Antibody Fv design against a bacterial NifU C-terminal domain-containing protein

The target is a bacterial NIF system FeS cluster assembly NifU C-terminal domain-containing protein.

Target sequence: MTQAWDDLPPTREAVESWLDQIRPALVADGGNVELNVVDRDGTVRIALEGACTDCPTRLATLRPGIEEPLREALAGIPAVIAVDS

Starting Fv (heavy chain H: and light chain L:, each numbered sequentially): VH: DVQLQESGPSLVKPSQTLSLTCSVTGDSIRRQKWSWIRKFPGNRLEYMGYVFNDENKYYNPSLKSRISITRDTSKNQYYLDLNSVTTEDTATYYCANSQGDYWGQGTLVTVSA VL: DIVLTQSPATLSVTPGNSVSLSCRASQSVRFFLHWYQQKSHESPRLLIKFRALLESGIPSRFSGSGSGTDFTLSINSVETEDFGMYFCQQGLSRPSTFGGGTKLEIK

All structures and binding effects here are model predictions, so experiments could show something different.

The first design combines H:Lys33Phe and H:Phe52Asn, and predicted affinity decreases. In the starting Fv, H:Lys33 in CDR-H1 hydrogen-bonds to the backbone of target Arg71 and lies against Glu72 and Ala75, while H:Phe52 in CDR-H2 covers target Asp7 and Ala75. The variant cannot be placed reliably. Losing either the lysine's amine or the aromatic surface could be responsible.

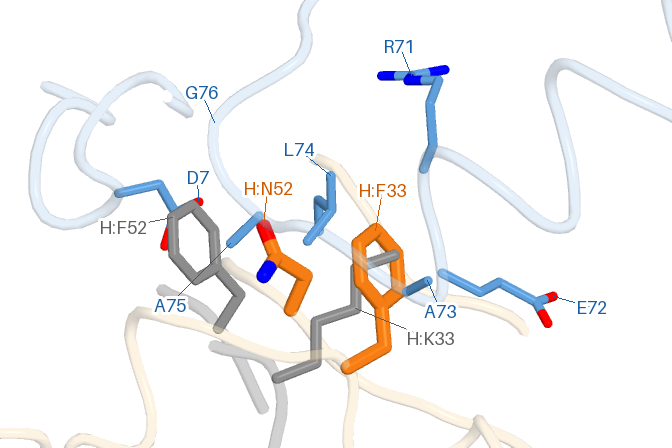
H:Lys33Phe and H:Phe52Asn near target Asp7 and Arg71 to Gly76, with old side chains gray, new ones orange and target residues blue. Here and below, any dashes link polar atoms that lie close in one sampled model; the description keeps to bonds found in a majority of the models.

With L:Leu92Tyr in CDR-L3, the modelled interaction gets weaker. The leucine only grazes target Pro64, and the tyrosine variant has no dependable binding position, so the contacts offer little explanation. The starting Fv remains the running best.

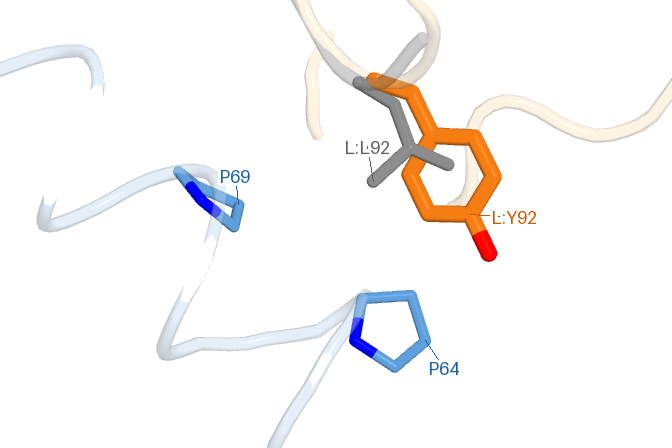
L:Leu92Tyr, overlaid on the earlier design's pose, near target Pro64 and Pro69.

Next come L:Arg30Leu and L:Ser93Arg together, and predicted affinity increases. In CDR-L1, the arginine at L:30 brushes target Thr61 and Gly65, and the leucine brushes just Gly65. Neither residue at L:93 holds a steady contact. Elsewhere, L:Leu92 settles against target Gly65, while H:Arg30, H:Arg31 and H:Asn53 lose packing on target Asp6, Leu8 and Asp7, respectively. A nonpolar residue may suit the surface around Gly65, but neither change can be credited alone. Both enter the running best.

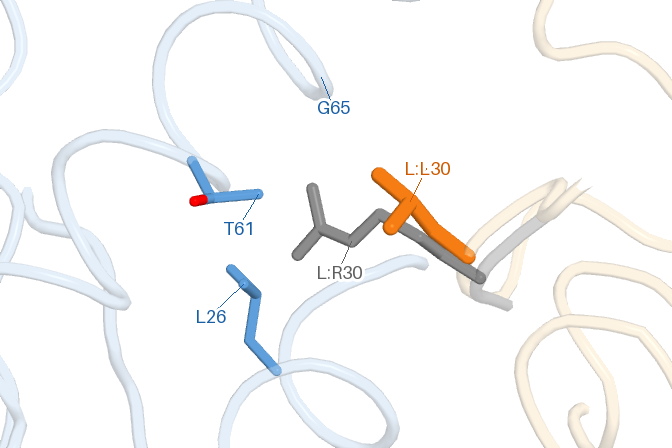
L:Arg30Leu beside target Leu26, Thr61 and Gly65.

L:Leu53Phe, in CDR-L2, makes the modelled interaction weaker. Leucine and phenylalanine both rest on target Gln21, so the larger ring finds no new partner, though that alone does not explain the loss. Leucine stays.

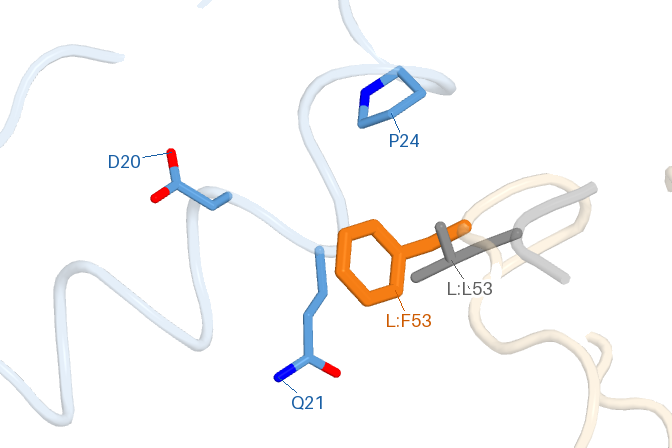
L:Leu53Phe beside target Asp20, Gln21 and Pro24.

On changing L:Phe50Leu, predicted affinity decreases sharply. This CDR-L2 phenylalanine sits against Trp18, Gln21 and Ile22 on a target helix, and the leucine variant has no reliable placement. Leucine is also hydrophobic, so the patch probably needs the breadth and flat face of a ring.

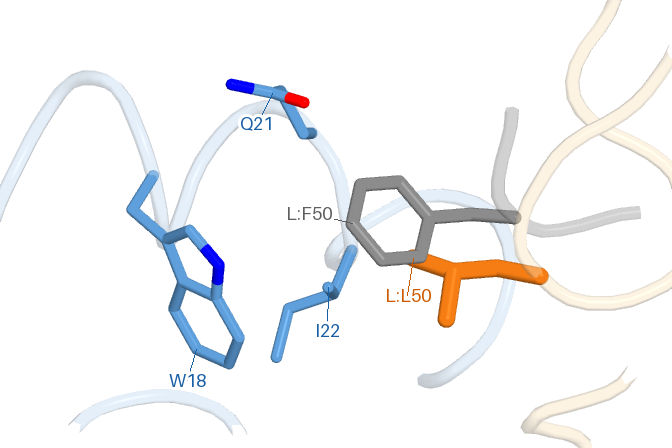
L:Phe50Leu with target Trp18, Gln21 and Ile22.

H:Asn56Gln, in CDR-H2, makes the modelled interaction stronger. The asparagine has no lasting contact, whereas glutamine hydrogen-bonds to the backbone of Gly76 in a target loop. One extra methylene apparently brings the amide within reach. The change joins the running best.

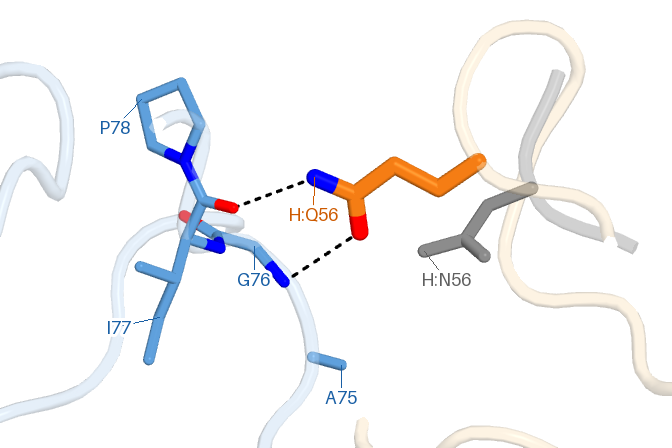
H:Asn56Gln beside the target loop from Ala75 to Pro78.

Pairing H:Arg30Glu with H:Lys33Gly brings a large decrease in predicted affinity. In the running best, H:Arg30 forms a salt bridge with target Asp6, and H:Lys33 bonds to the backbone of target Arg71. No trustworthy pose emerges for the variant. Glutamate would put a negative charge near Asp6, and glycine removes the lysine side chain altogether, so either could do harm.

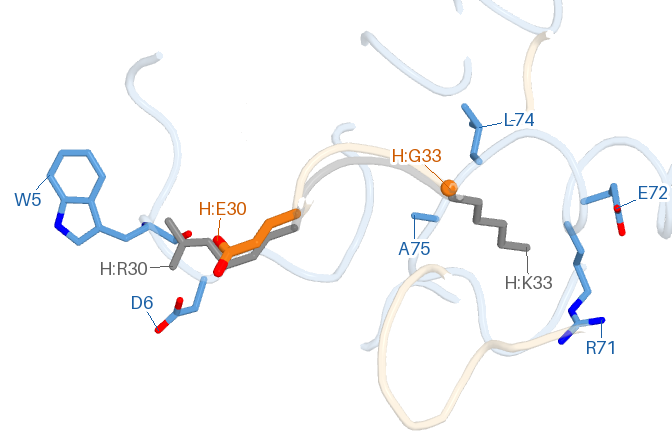
H:Arg30Glu and H:Lys33Gly, overlaid on the earlier pose, near target Trp5, Asp6, Arg71, Glu72, Leu74 and Ala75.

With H:Tyr50His and L:Leu53Thr, the modelled interaction gets weaker. H:Tyr50 in CDR-H2 lies against target Glu72, which histidine hardly reaches. Threonine at L:53 trades leucine's packing on target Gln21 for glancing contact with Gln21 and Pro24. H:Arg30 regains packing on target Asp6 and H:Asn53 gains a hydrogen bond to Asp7, but these seem not to make up for the smaller side chains. Neither change is kept.

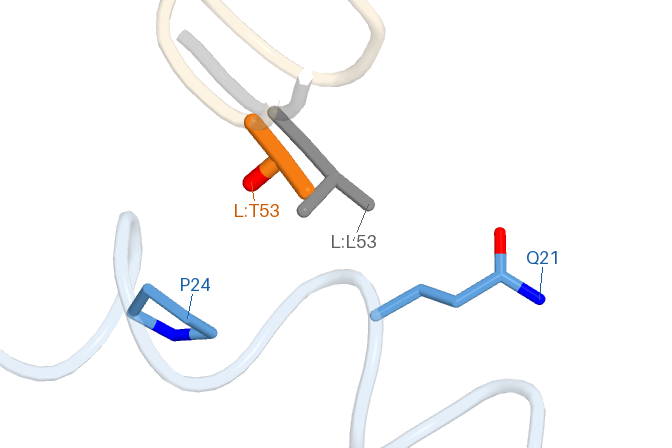
L:Leu53Thr beside target Gln21 and Pro24.

H:Lys33Pro on its own makes the modelled interaction much weaker. The lysine's bond to the target Arg71 backbone and its packing on Glu72 and Ala75 give way to an uncertain pose. Proline cannot donate a hydrogen bond and may also distort the loop. All the H:33 replacements lack a long, positively charged side chain, which suggests that this end of the target helix favors one.

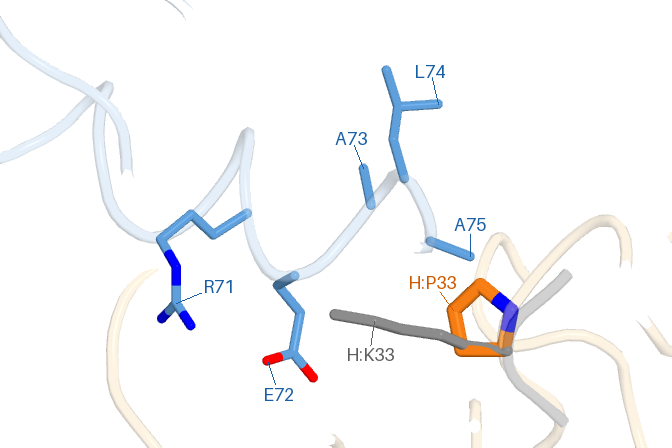
H:Lys33Pro, overlaid on the earlier pose, near target Arg71 to Ala75.

For H:Arg30Tyr with L:Leu30Asn, predicted affinity decreases steeply. Beforehand, H:Arg30 pairs with target Asp6 and L:Leu30 leans on target Leu62; afterwards, the binding position is unresolved. Tyrosine cannot make the salt bridge, and asparagine is a polar substitute at a nonpolar contact, but their effects cannot be separated.

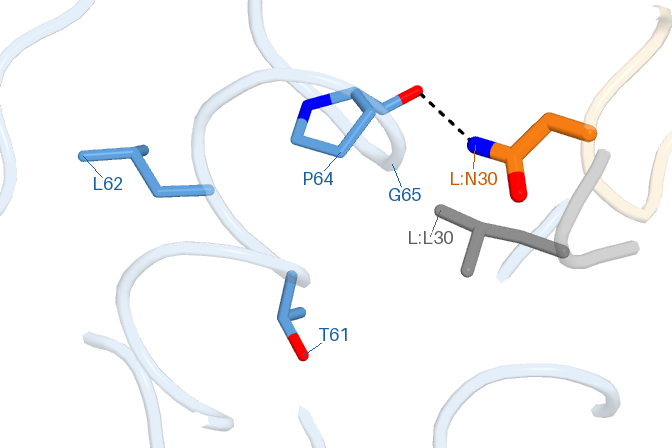
L:Leu30Asn near target Thr61, Leu62, Pro64 and Gly65.

The modelled interaction gets far weaker with H:Tyr50Asp and H:Phe52Ile. Aspartate loses the tyrosine's contact with target Glu72, whose charge may repel it. Isoleucine keeps the phenylalanine's contact with target Ala75 but loses Gly76. Also gone are the H:Gln56 bond to target Gly76, H:Lys33 packing on Ala75 and L:Phe32 packing on Trp18. One or both rings may therefore help seat the wider interface.

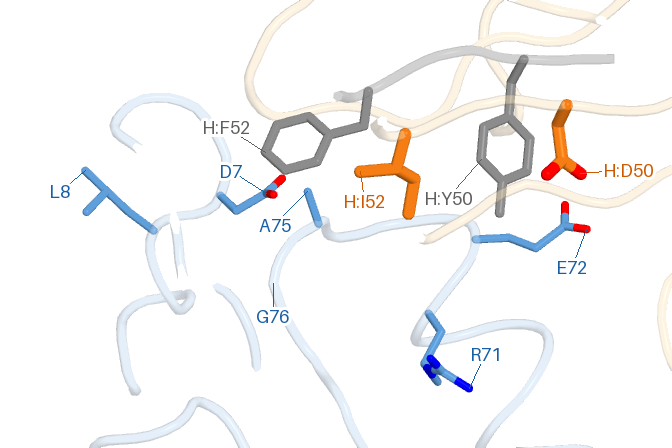
H:Tyr50Asp and H:Phe52Ile with target Asp7, Leu8, Arg71, Glu72, Ala75 and Gly76.

H:Gln56Leu produces a large decrease in predicted affinity. Leucine packs against target Ala75 but cannot form the glutamine's hydrogen bond to the Gly76 backbone. Together with the asparagine result, this suggests that the position needs both reach and a polar tip. Glutamine stays.

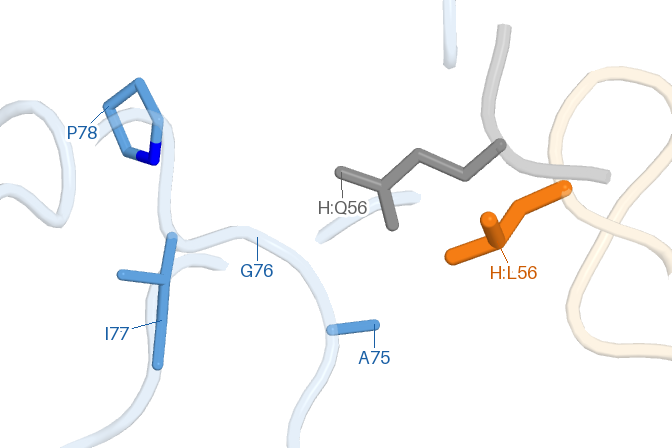
H:Gln56Leu beside target Ala75 to Pro78.

L:Leu92Tyr is tried on the current running best, and predicted affinity increases. Both residues lie against target Gly65, where the absence of a side chain may let a flat ring approach closely. Across the interface, H:Arg30 adds packing on target Asp6, and H:Asn53 packs on and hydrogen-bonds to Asp7. The same change was unfavorable in the starting Fv, so its value appears to depend on the changes accepted since, perhaps those that brought L:92 onto Gly65. It is carried forward.

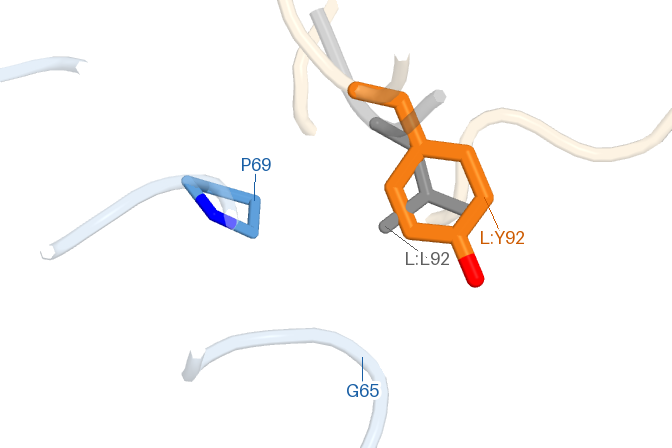
L:Leu92Tyr with target Gly65 and Pro69.

L:Gly91Ala, in CDR-L3, leaves predicted affinity about the same. Glycine and alanine each only skim target Pro69, so the methyl group seems tolerated without adding anything. The running best keeps glycine.

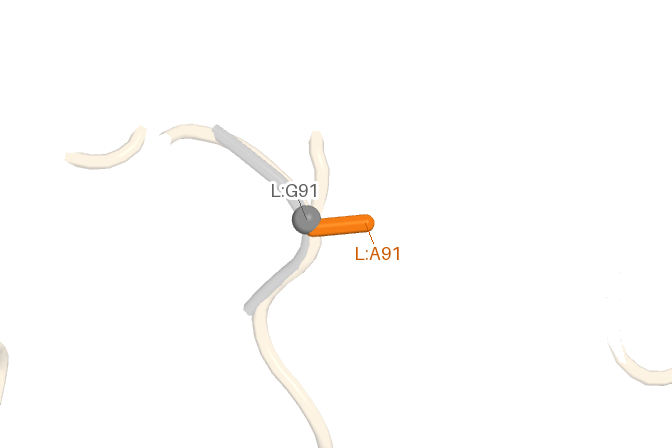
L:Gly91Ala, with no target residue close enough to be drawn.

With L:Leu30Ala, the modelled interaction gets weaker. Leucine now rests on target Gly65, while alanine makes no steady contact, probably because it is too short. L:Arg93 gains a hydrogen bond to the backbone of target Pro64, but H:Lys33 loses one to the backbone of Glu72. Leucine is retained.

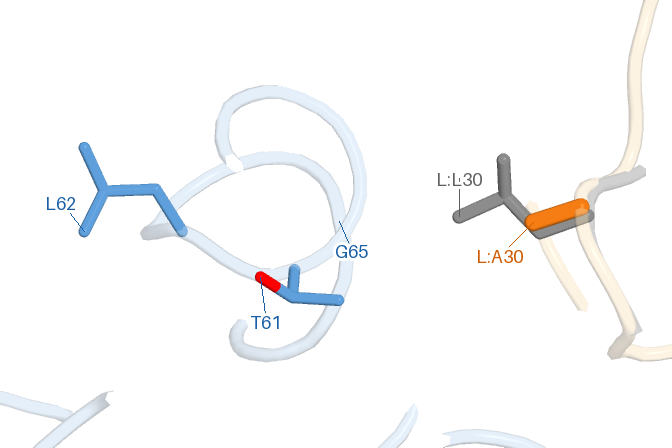
L:Leu30Ala near target Thr61, Leu62 and Gly65.

The best design overall carries H:Asn56Gln, L:Arg30Leu, L:Leu92Tyr and L:Ser93Arg. Its predicted affinity is far higher than that of the starting Fv, with moderate confidence in the modelled interface.

Final Fv: VH: DVQLQESGPSLVKPSQTLSLTCSVTGDSIRRQKWSWIRKFPGNRLEYMGYVFNDEQKYYNPSLKSRISITRDTSKNQYYLDLNSVTTEDTATYYCANSQGDYWGQGTLVTVSA VL: DIVLTQSPATLSVTPGNSVSLSCRASQSVLFFLHWYQQKSHESPRLLIKFRALLESGIPSRFSGSGSGTDFTLSINSVETEDFGMYFCQQGYRRPSTFGGGTKLEIK

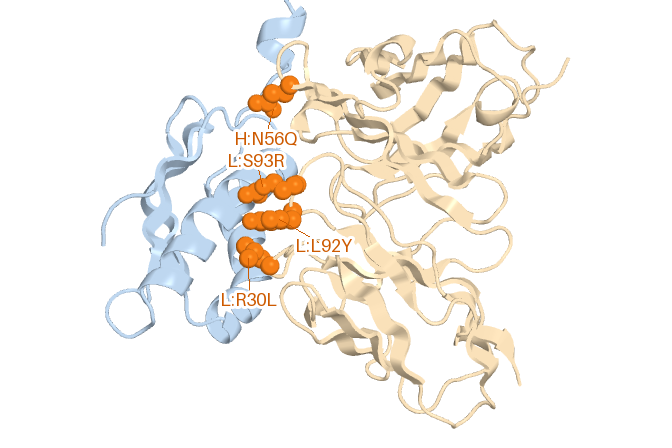
The final complex, with the target pale blue, the binder pale orange and side chains that differ from the start as orange spheres.

For this target, the predictions favor aromatic and nonpolar side chains on its helices. L:Phe50 covers target Trp18, Gln21 and Ile22, flanked by L:Phe31 and L:Phe32, which go untested. L:Leu30 and, in this background, L:Tyr92 cover target Gly65, while leucine is the preferred residue tried at L:53.

Around the target's Arg71 to Gly76 stretch, they favor long hydrogen-bond donors that reach the backbone, namely H:Lys33 and H:Gln56, supported by the rings of H:Tyr50 and H:Phe52. The target's acidic residues take arginines in the final model: Asp6 with H:Arg30, Asp7 with H:Arg71, Asp29 with L:Arg51, Glu68 with L:Arg93 and Glu72 with L:Arg94, although none of these pairs is tested alone.

The predictions argue against replacing H:Lys33, trading the ring at L:50 for leucine, shrinking L:Leu30 or making H:56 nonpolar. On the less direct evidence of paired changes, they also disfavor acidic side chains facing target Asp6 or Glu72.